# An antibody Fv against a phage MazG pyrophosphohydrolase

The binder covered a helical face of the putative catalytic core of MazG, an NTP pyrophosphohydrolase from an uncultured Caudovirales phage. That surface mixed hydrophobic and charged side chains and was flanked by loops.

Target sequence: MSWNQIEMDVIRWSEERGIIPNSTSVAQYRKAQEEMHELHTALINRNRADIIDGLGDVLVCLINVAALENVDLTHCLLTAYNEIKDRKGHMNAGGIFVKEPQSPDL

Starting Fv: VH: QVQLQQPGAELVKPGASVKMSCKASGYVFTSGTMTWVKQRPGQGLEWIGDIKARDGKTNYNEKFKSKATLTVDTSSSTAYMQLRSLTSEDSAVYYCARLFKSPALRVAFFDYWGQGTSVTVSS VL: DIVLTQSPVSLAVSLGQRATISCRASESVTKDGYSYLYWYQQKPGQAPKLLIYRASDLDSGIPARFSGSGSRTDFTLTIHPVEADDVATYYCQQSFTSRFTFGGGTKLEIK

A model of the two together, with the target as the first chain:
């Protein structure tokens, strides 16, 4: 299955179960927070099955948030990528990408 | 699973009216929109109109506005279409279909269909 | 209303060959990269079944030998390779407006 098919099927499922017509984006956001917490636990425990489930569950919630806000999550992702794709920087000691603060005249 | 049940056949006389049902199951009926489609023998599909189950709001094809009346009964999860002043031109199979609409994904299509009701207007 | 014109009205294709079905809209049904065009298969004695949404995206469970392409006013459904199970009439539908319309249909037969 493609990403587009899975995204569509999640939204169809959410409509069939009454989530989209009867929930709110904030309620689905709160559900995403719960799923993110469970994902964090799976990462600490290094539980492969729970990591896969946690990542999927967070994505399902975010697809529902986007649907309730009448936006396509895939478009949201593309917008974010277009903002960052030419961004310069370096990795810090904690493994986090840090934007370049000034010219490297050195 | 989503299912839409329709009666198989109706035999009616010219000038009369017929009211056919579409009983839905497998989804939250009051969250959905039911669509009706006409198909004459050996012919293509014609969109008649749709009705929102929540508030009964209708959207009709102008061609059918004087011919068809769409209603819902939310207590029985059933949509209805009444056809009036029947003529031989109304002899056709009539489908109910669920309209899946997502503004987020920019789609509106018919994802589940009933088996159709065959209406025969005897001369 | 947006008129959808399908061609050919019918075609006969040998097993294993390619079938190509055209749908032309009287005005564009594409906006912001989204095509409000769908394809349905109707086998004899059955209700229509969704194949493709947004011109080119396969519905779940539809075999990969079905594909859709096109934009704006010109759209194509392709079946390759054609199998005996594909004997059906195929319809395009648009939702660019809330007054939905179908194409006139294209009948596929095996020769």
């Amino acid at each position: 299955m493609s990403w587009n098919q899975i995204e569509m099927d999640v939204i169809r499922w959410s409509e069939e179960r009454g989530i989209i017509p009867n929930s709110t984006s904030v309620a689905q956001y709160r559900k995403a927070q719960e799923e993110m917490h469970e994902l964090h636990t799976a990462l600490i425990n290094r539980n492969r099955a729970d990591i896969i489930d946690g990542l999927g569950d967070v994505l399902v919630c975010l697809i529902n948030v986007a649907a309730l806000e009448n936006v396509d999550l895939t478009h949201c992702l593309l917008t974010a990528y277009n903002e960052i794709k030419d961004r310069k920087g370096h990795m810090n000691a904690g493994g986090i990408f840090v934007k370049e603060p000034q010219s490297p005249d050195l | 699973q989503v299912q839409l049940q329709q009666p198989g056949a109706e035999l009616v006389k010219p000038g009369a009216s017929v009211k056919m049902s579409c009983k839905a199951s497998g989804y939250v009926f009051t969250s959905g929109t039911m669509t009706w489609v006409k198909q004459r023998p050996g012919q293509g599909l014609e969109w008649i109109g749709d009705i929102k189950a929540r508030d009964g709001k209708t959207n009709y094809n102008e061609k059918f506005k004087s011919k068809a009346t769409l209603t819902v009964d939310t207590s029985s999860s059933t949509a209805y279409m009444q056809l009036r002043s029947l003529t031989s031109e109304d002899s056709a199979v009539y489908y109910c279909a669920r309209l899946f609409k997502s503004p987020a994904l920019r789609v509106a299509f018919f994802d589940y269909w009933g088996q159709g009701t065959s209406v025969t207007v005897s001369s | 209303d947006i008129v959808l014109t399908q061609s050919p009205v019918s075609l006969a294709v040998s097993l294993g060959q390619r079938a190509t079905i055209s749908c032309r809209a009287s005005e564009s049904v594409t906006k912001d990269g989204y095509s409000y065009l769908y394809w349905y298969q109707q086998k004899p004695g059955q209700a229509p079944k969704l194949l493709i949404y947004r011109a080119s995206d396969l519905d779940s469970g539809i075999p990969a030998r079905f594909s859709g392409s096109g934009s704006r006013t010109d759209f194509t459904l392709t079946i390759h390779p054609v199998e005996a199970d594909d004997v059906a009439t195929y319809y395009c539908q648009q939702s660019f407006t809330s007054r939905f319309t179908f194409g006139g249909g294209t009948k596929l037969e095996i020769k």

Every structure and outcome here was computed, and none was measured in a laboratory. Numbering runs sequentially along each chain. Binder residues are marked VH or VL, and unmarked residues are the target's.

## The Pro21 loop and the charged helix

The first candidate changed VH serine 31, which rested on Pro21 in a target loop, to glycine. Predicted binding went up. The glycine only grazed Glu15 and Pro21, while VH Tyr112 settled against Glu16 and VH Ala104 left Ala67. Removing the side chain may have given this loop of the binder room or flexibility. This candidate became the best design so far.

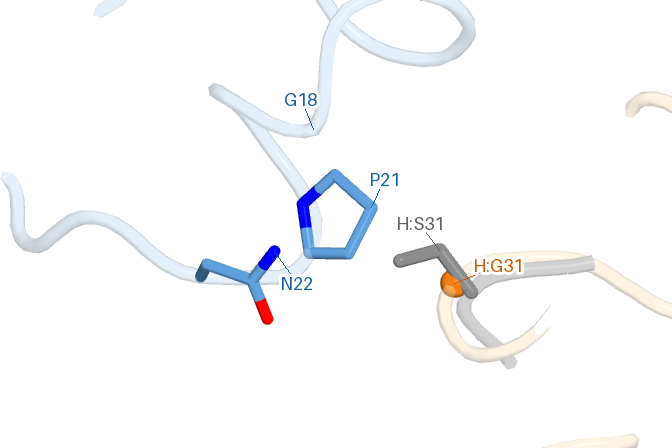
VH serine 31 (gray) to glycine (orange), with target Gly18, Pro21 and Asn22 in blue. The close-ups each come from a single predicted structure, whose polar contacts are dashed; the text goes by what most predictions agree on, which may be fewer bonds.

Next came VH arginine 98 to lysine, VH proline 103 to leucine and VL aspartate 59 to glutamate. The arginine had paired with Glu16 near the like-charged Arg12, the proline had touched Asn70, and the aspartate had paired with Arg12 near Asp9. With these engineered in, the target was predicted to find a tighter partner. VH Lys98 formed a salt bridge with Glu15 and no longer crowded Arg12, while the other two kept their predecessors' contacts. Less repulsion may have helped, though no substitution was isolated. All three were carried into the new best design so far.

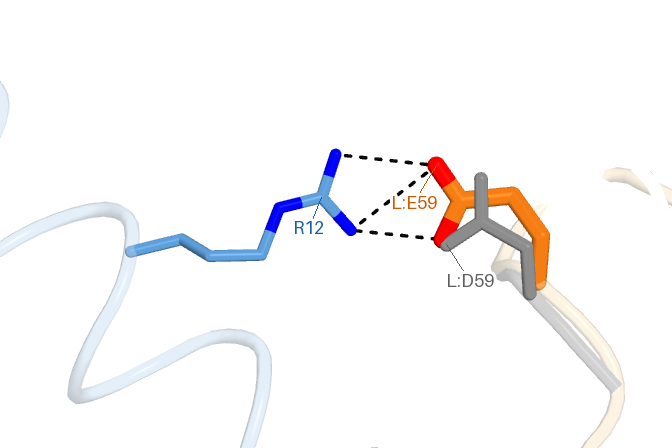
VL aspartate 59 to glutamate, beside target Arg12.

## Around Met8

In VL, arginine 54 went to phenylalanine, leucine 58 to serine and glutamate 59 to glutamine. They had, respectively, brushed Asn4 and Met8, hydrogen-bonded through the backbone to Gln5, and paired with Arg12. The verdict was reduced predicted binding. VL Phe54 lay against Met8 and the backbone bond survived, but VL Gln59 hardly reached Arg12 and VL Ser60 lost its hydrogen bond to Asp9. A looser hold on these charged residues may have outweighed the new packing.

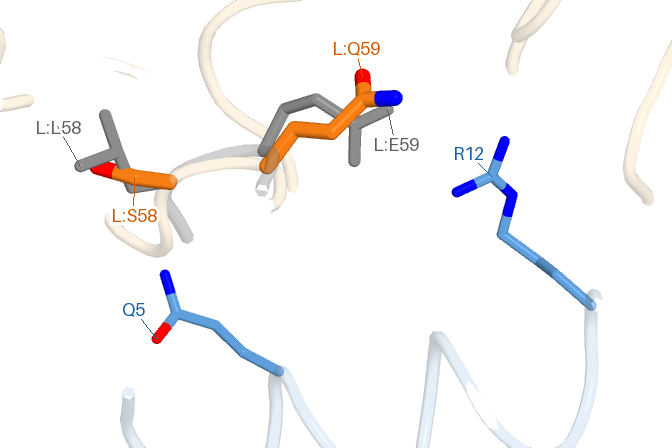
VL glutamate 59 to glutamine and VL leucine 58 to serine, with target Gln5 and Arg12.

Another candidate changed VH alanine 104 to methionine, leucine 105 to isoleucine and phenylalanine 109 to glutamate. The alanine had touched Asn70 and Val71, the leucine Glu7, Met8, Ile11 and Asp72, and the phenylalanine Met8 and Arg12. Predicted binding fell sharply, and no reliable pose emerged. Reshaping this hydrophobic cluster and adding a charge could each have contributed.

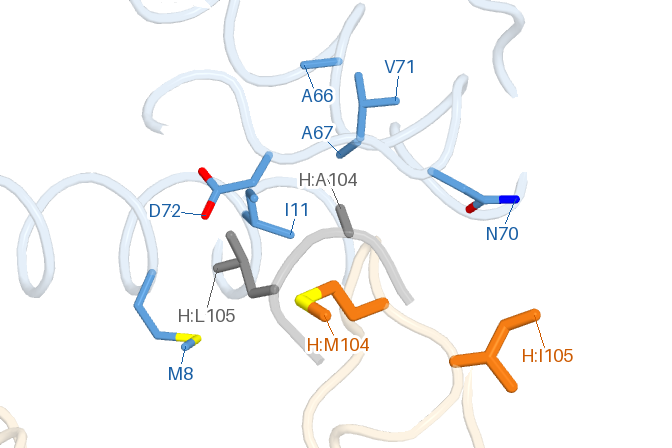
VH alanine 104 to methionine and leucine 105 to isoleucine, overlaid on the earlier pose near target Met8, Ile11, Asn70 and Val71.

## CDR-H1 beside Gly18

VH valine 28, changed to leucine, had lain against Arg17 and Gly18 and made a backbone hydrogen bond with Glu16. The target was expected to find this an essentially unchanged partner. Leucine kept the bond and traded Arg17 for Pro21, apparently an even exchange. It was not kept.

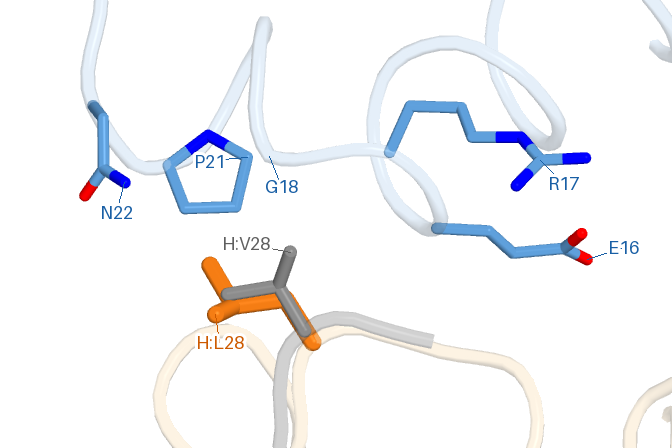
VH valine 28 to leucine, with target Glu16, Arg17, Gly18 and Pro21.

VH glycine 31, only skimming Glu15 and Pro21, then became aspartate. The computed verdict was weaker binding. Aspartate touched Pro21 and hydrogen-bonded to Asn22, but VH Val2 and Tyr27 left Glu16, and VH Val28 lost its backbone bond there. The added side chain probably displaced the loop, costing more than it gained.

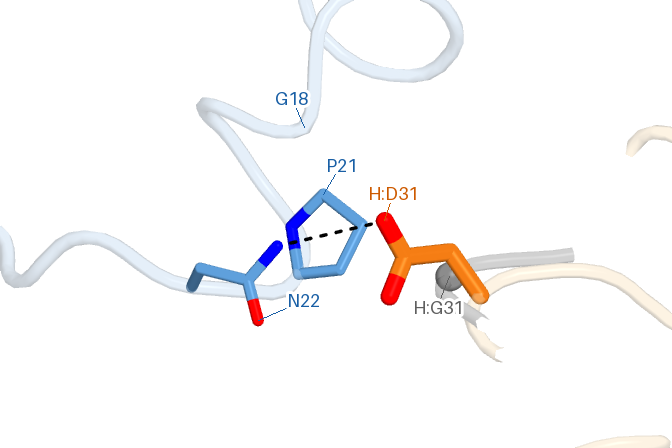
VH glycine 31 to aspartate, with target Gly18, Pro21 and Asn22.

## Where VL meets the target

VH serine 102 to aspartate was combined with VL tyrosine 34 to asparagine and VL tyrosine 53 to threonine. The serine had grazed Ile11, and the tyrosines had respectively hydrogen-bonded to Asp72 and covered Met8. Modelled binding dropped steeply. None of the new residues held a lasting contact, and neighbours lost Asn70, Glu7 and Gln5. The shorter replacements for tyrosine probably could not reach, although the aspartate may have shared the blame.

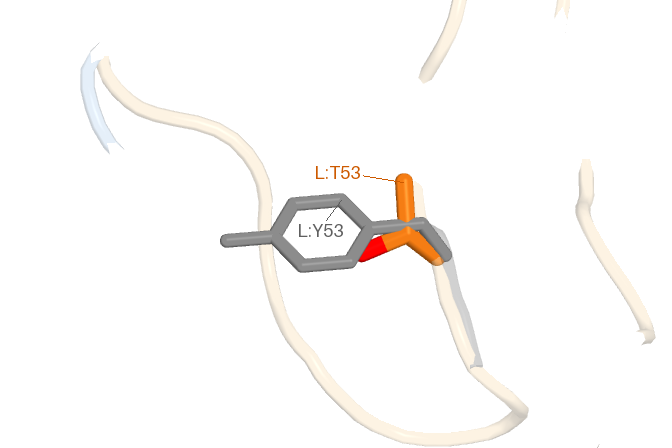
VL tyrosine 53 to threonine, with the earlier binder overlaid on the new pose and no target residue near enough to draw.

VL glutamate 59, paired with Arg12 but close to Asp9, was changed to tyrosine. The target was predicted to hold this partner about as tightly as before. Tyrosine lay along Arg12 and hydrogen-bonded to it. VH Tyr112 also bonded to that arginine, while VH Phe109 left it. Packing and hydrogen bonding could apparently stand in for the salt bridge, but glutamate was retained.

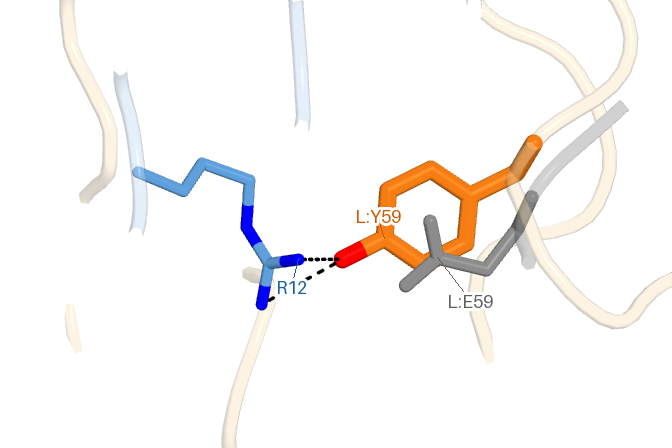
VL glutamate 59 to tyrosine, beside target Arg12.

## Glu15 and the flanking loops

The following candidate changed VH glycine 31 to asparagine, VH lysine 101 to glycine and VL serine 35 to threonine. Both VH residues had brushed Glu15, the glycine also Pro21, and the serine had no stable contact. The verdict was greatly reduced predicted binding, with no dependable pose. Such faint contacts did not explain the loss; crowding at VH 31 or altered loop shapes were possibilities.

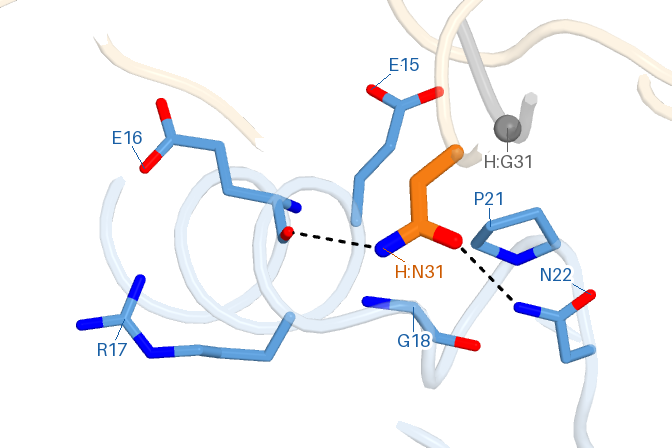
VH glycine 31 to asparagine, near target Glu15, Gly18, Pro21 and Asn22.

VH phenylalanine 100 to tryptophan came with VH leucine 103 to alanine and VL tyrosine 53 to valine. The phenylalanine had covered Met8, Ile11, Arg12 and Glu15, the leucine Asn70, and the tyrosine Met8. Predicted binding went down. Tryptophan kept those contacts and hydrogen-bonded to Glu15, valine still touched Met8, and alanine scarcely reached Asn70. VH Lys98 lost its salt bridge, VH Val28 left Arg17, and VH Arg54 lost a hydrogen bond to Asn22. The larger ring may have disturbed its neighbours, but it was not tested alone.

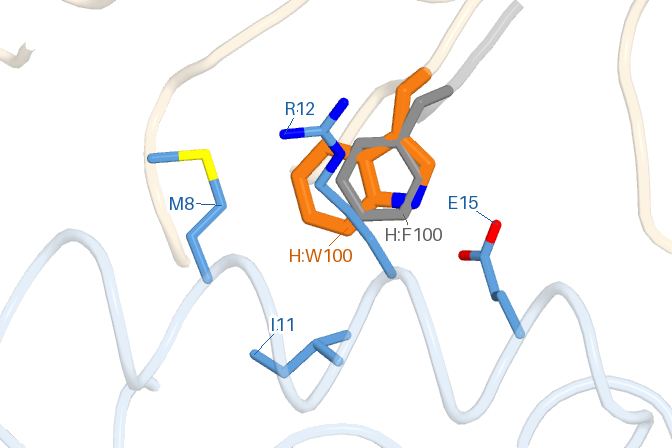
VH phenylalanine 100 to tryptophan, with target Met8, Ile11, Arg12 and Glu15.

Then came VH tyrosine 27 to glycine, VH arginine 54 to tyrosine and VL tyrosine 34 to phenylalanine. The first had rested on Glu16, and the others had hydrogen-bonded to Asn22 and Asp72 respectively. The target was expected to find a far looser partner. Glycine hardly met Glu16, both hydrogen bonds vanished, and contacts with Asn70 and Asp9 went too. Releasing several edges at once probably destabilized the interface.

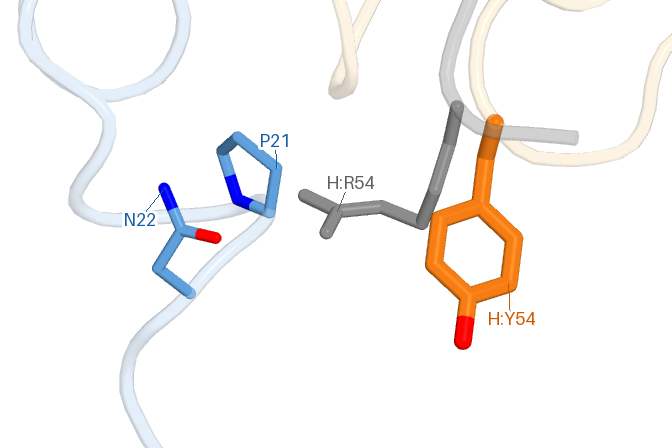
VH arginine 54 to tyrosine, with target Pro21 and Asn22.

VH arginine 54 to leucine, VH alanine 104 to arginine and VL glutamate 59 to aspartate altered residues touching Asn22, Asn70 with Val71, and Arg12, respectively. The modelled verdict was much weaker binding. VH Arg104 paired with Glu7 and hydrogen-bonded to the Val71 backbone, and VL Asp59 kept the salt bridge. However, VH Leu54 did not hold Asn22, VH Leu103 left Asn70, and VH Leu105 left Glu7 and Asp72. The bulky arginine may have pushed its neighbours aside.

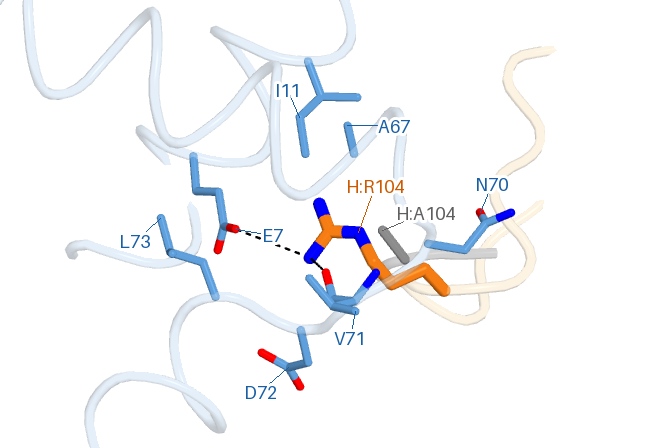
VH alanine 104 to arginine, with target Glu7, Asn70, Val71 and Asp72.

## Along the helix from Met8 to Glu16

In VH, valine 28 went to phenylalanine, lysine 101 to histidine and valine 107 to leucine. They had respectively touched Glu16 through Gly18, grazed Glu15, and rested on Met8. Computed binding declined. Phenylalanine traded Arg17 for Pro21 and Asn22, and the other two contacts persisted. VH Lys98 lost Glu15 and VH Tyr112 stopped packing against Glu16, suggesting that added bulk shifted the fit.

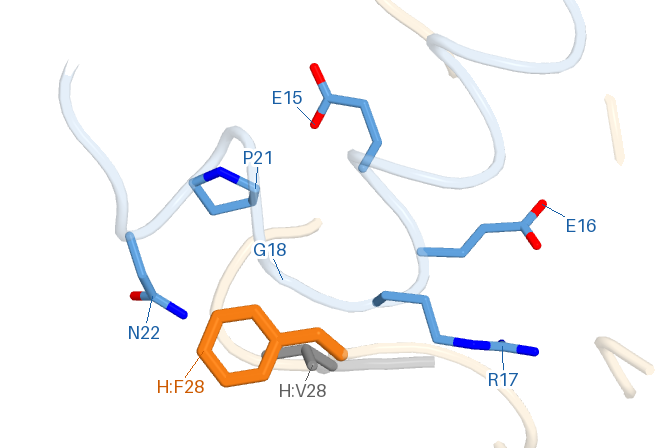
VH valine 28 to phenylalanine, with target Glu16, Gly18, Pro21 and Asn22.

VH glycine 31 to serine and VL glutamate 59 to aspartate restored starting residues, alongside VH leucine 103 to arginine. The outgoing residues had skimmed Glu15 and Pro21, paired with Arg12, and touched Asn70, respectively. The target was predicted to find a looser partner. Serine regained Pro21 and the other two kept their contacts, but VH Leu105 left Glu7. The decline fitted the earlier preference for glycine without isolating it.

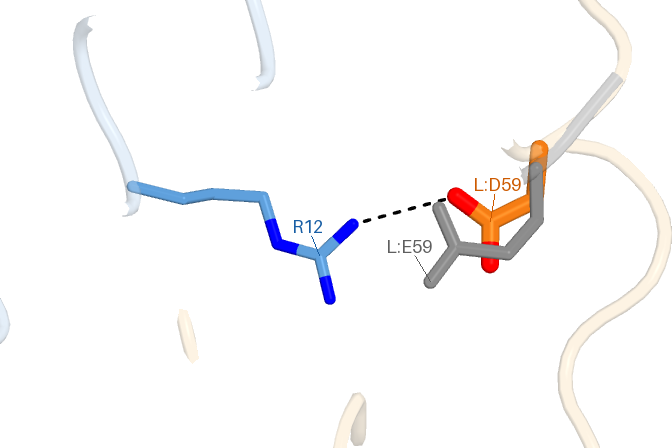
VL glutamate 59 to aspartate, beside target Arg12.

VH tyrosine 112, which lay against Glu16 and hydrogen-bonded to it, became phenylalanine. The verdict was roughly unchanged predicted binding. The ring only brushed Arg12 and Glu16, so the tyrosine's contacts seemed dispensable. The substitution was not kept.

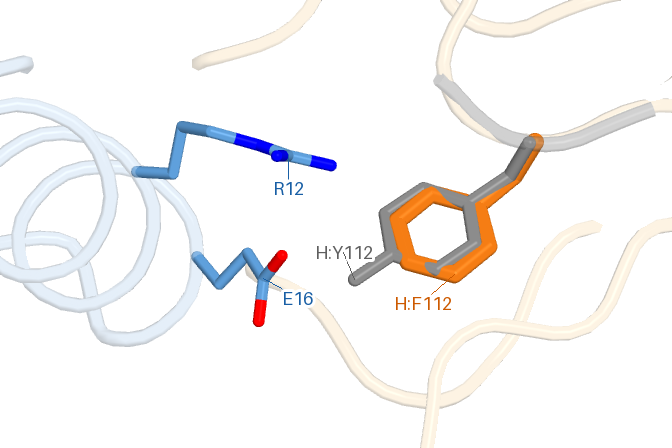
VH tyrosine 112 to phenylalanine, with target Arg12 and Glu16.

## The whole interface

The best design overall carried VH Gly31, Lys98 and Leu103 with VL Glu59. It was predicted to bind far better than the starting Fv, with moderate confidence in the modelled interface.

Final Fv: VH: QVQLQQPGAELVKPGASVKMSCKASGYVFTGGTMTWVKQRPGQGLEWIGDIKARDGKTNYNEKFKSKATLTVDTSSSTAYMQLRSLTSEDSAVYYCAKLFKSLALRVAFFDYWGQGTSVTVSS VL: DIVLTQSPVSLAVSLGQRATISCRASESVTKDGYSYLYWYQQKPGQAPKLLIYRASDLESGIPARFSGSGSRTDFTLTIHPVEADDVATYYCQQSFTSRFTFGGGTKLEIK

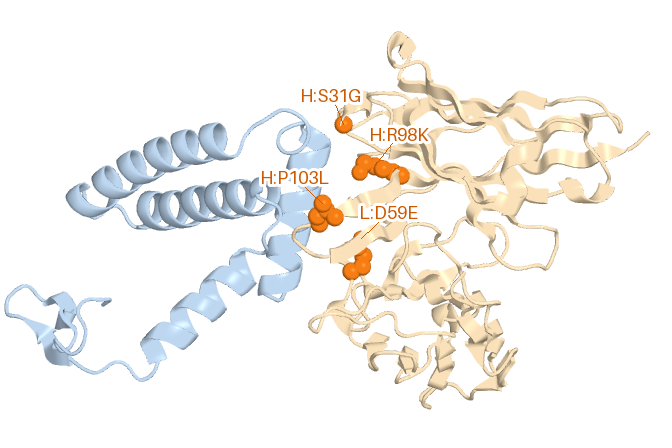
The final complex, with the target pale blue, the binder pale orange and the changed side chains as orange spheres.

The predictions favored hydrophobic cover over Met8 and Ile11, centred on VH Phe100 and Leu105 and supported by VH Val107, VH Phe109 and VL Tyr53. Around it they favored VH Lys98 facing Glu15, VH Asp111 and VL glutamate or tyrosine 59 facing Arg12, and the backbone bond from VH 28 to Glu16. Glycine suited VH 31, valine or leucine suited VH 28, and either tyrosine or phenylalanine served at VH 112.

They disfavored aspartate or serine in place of VH Gly31. On the less certain evidence of combined substitutions, they also disfavored bulk at VH 104, charge at VH 109, and removing the hydrogen bonds from VH Arg54 to Asn22 and VL Tyr34 to Asp72. New contacts that came at the expense of those made by neighbouring residues generally did not improve predicted binding.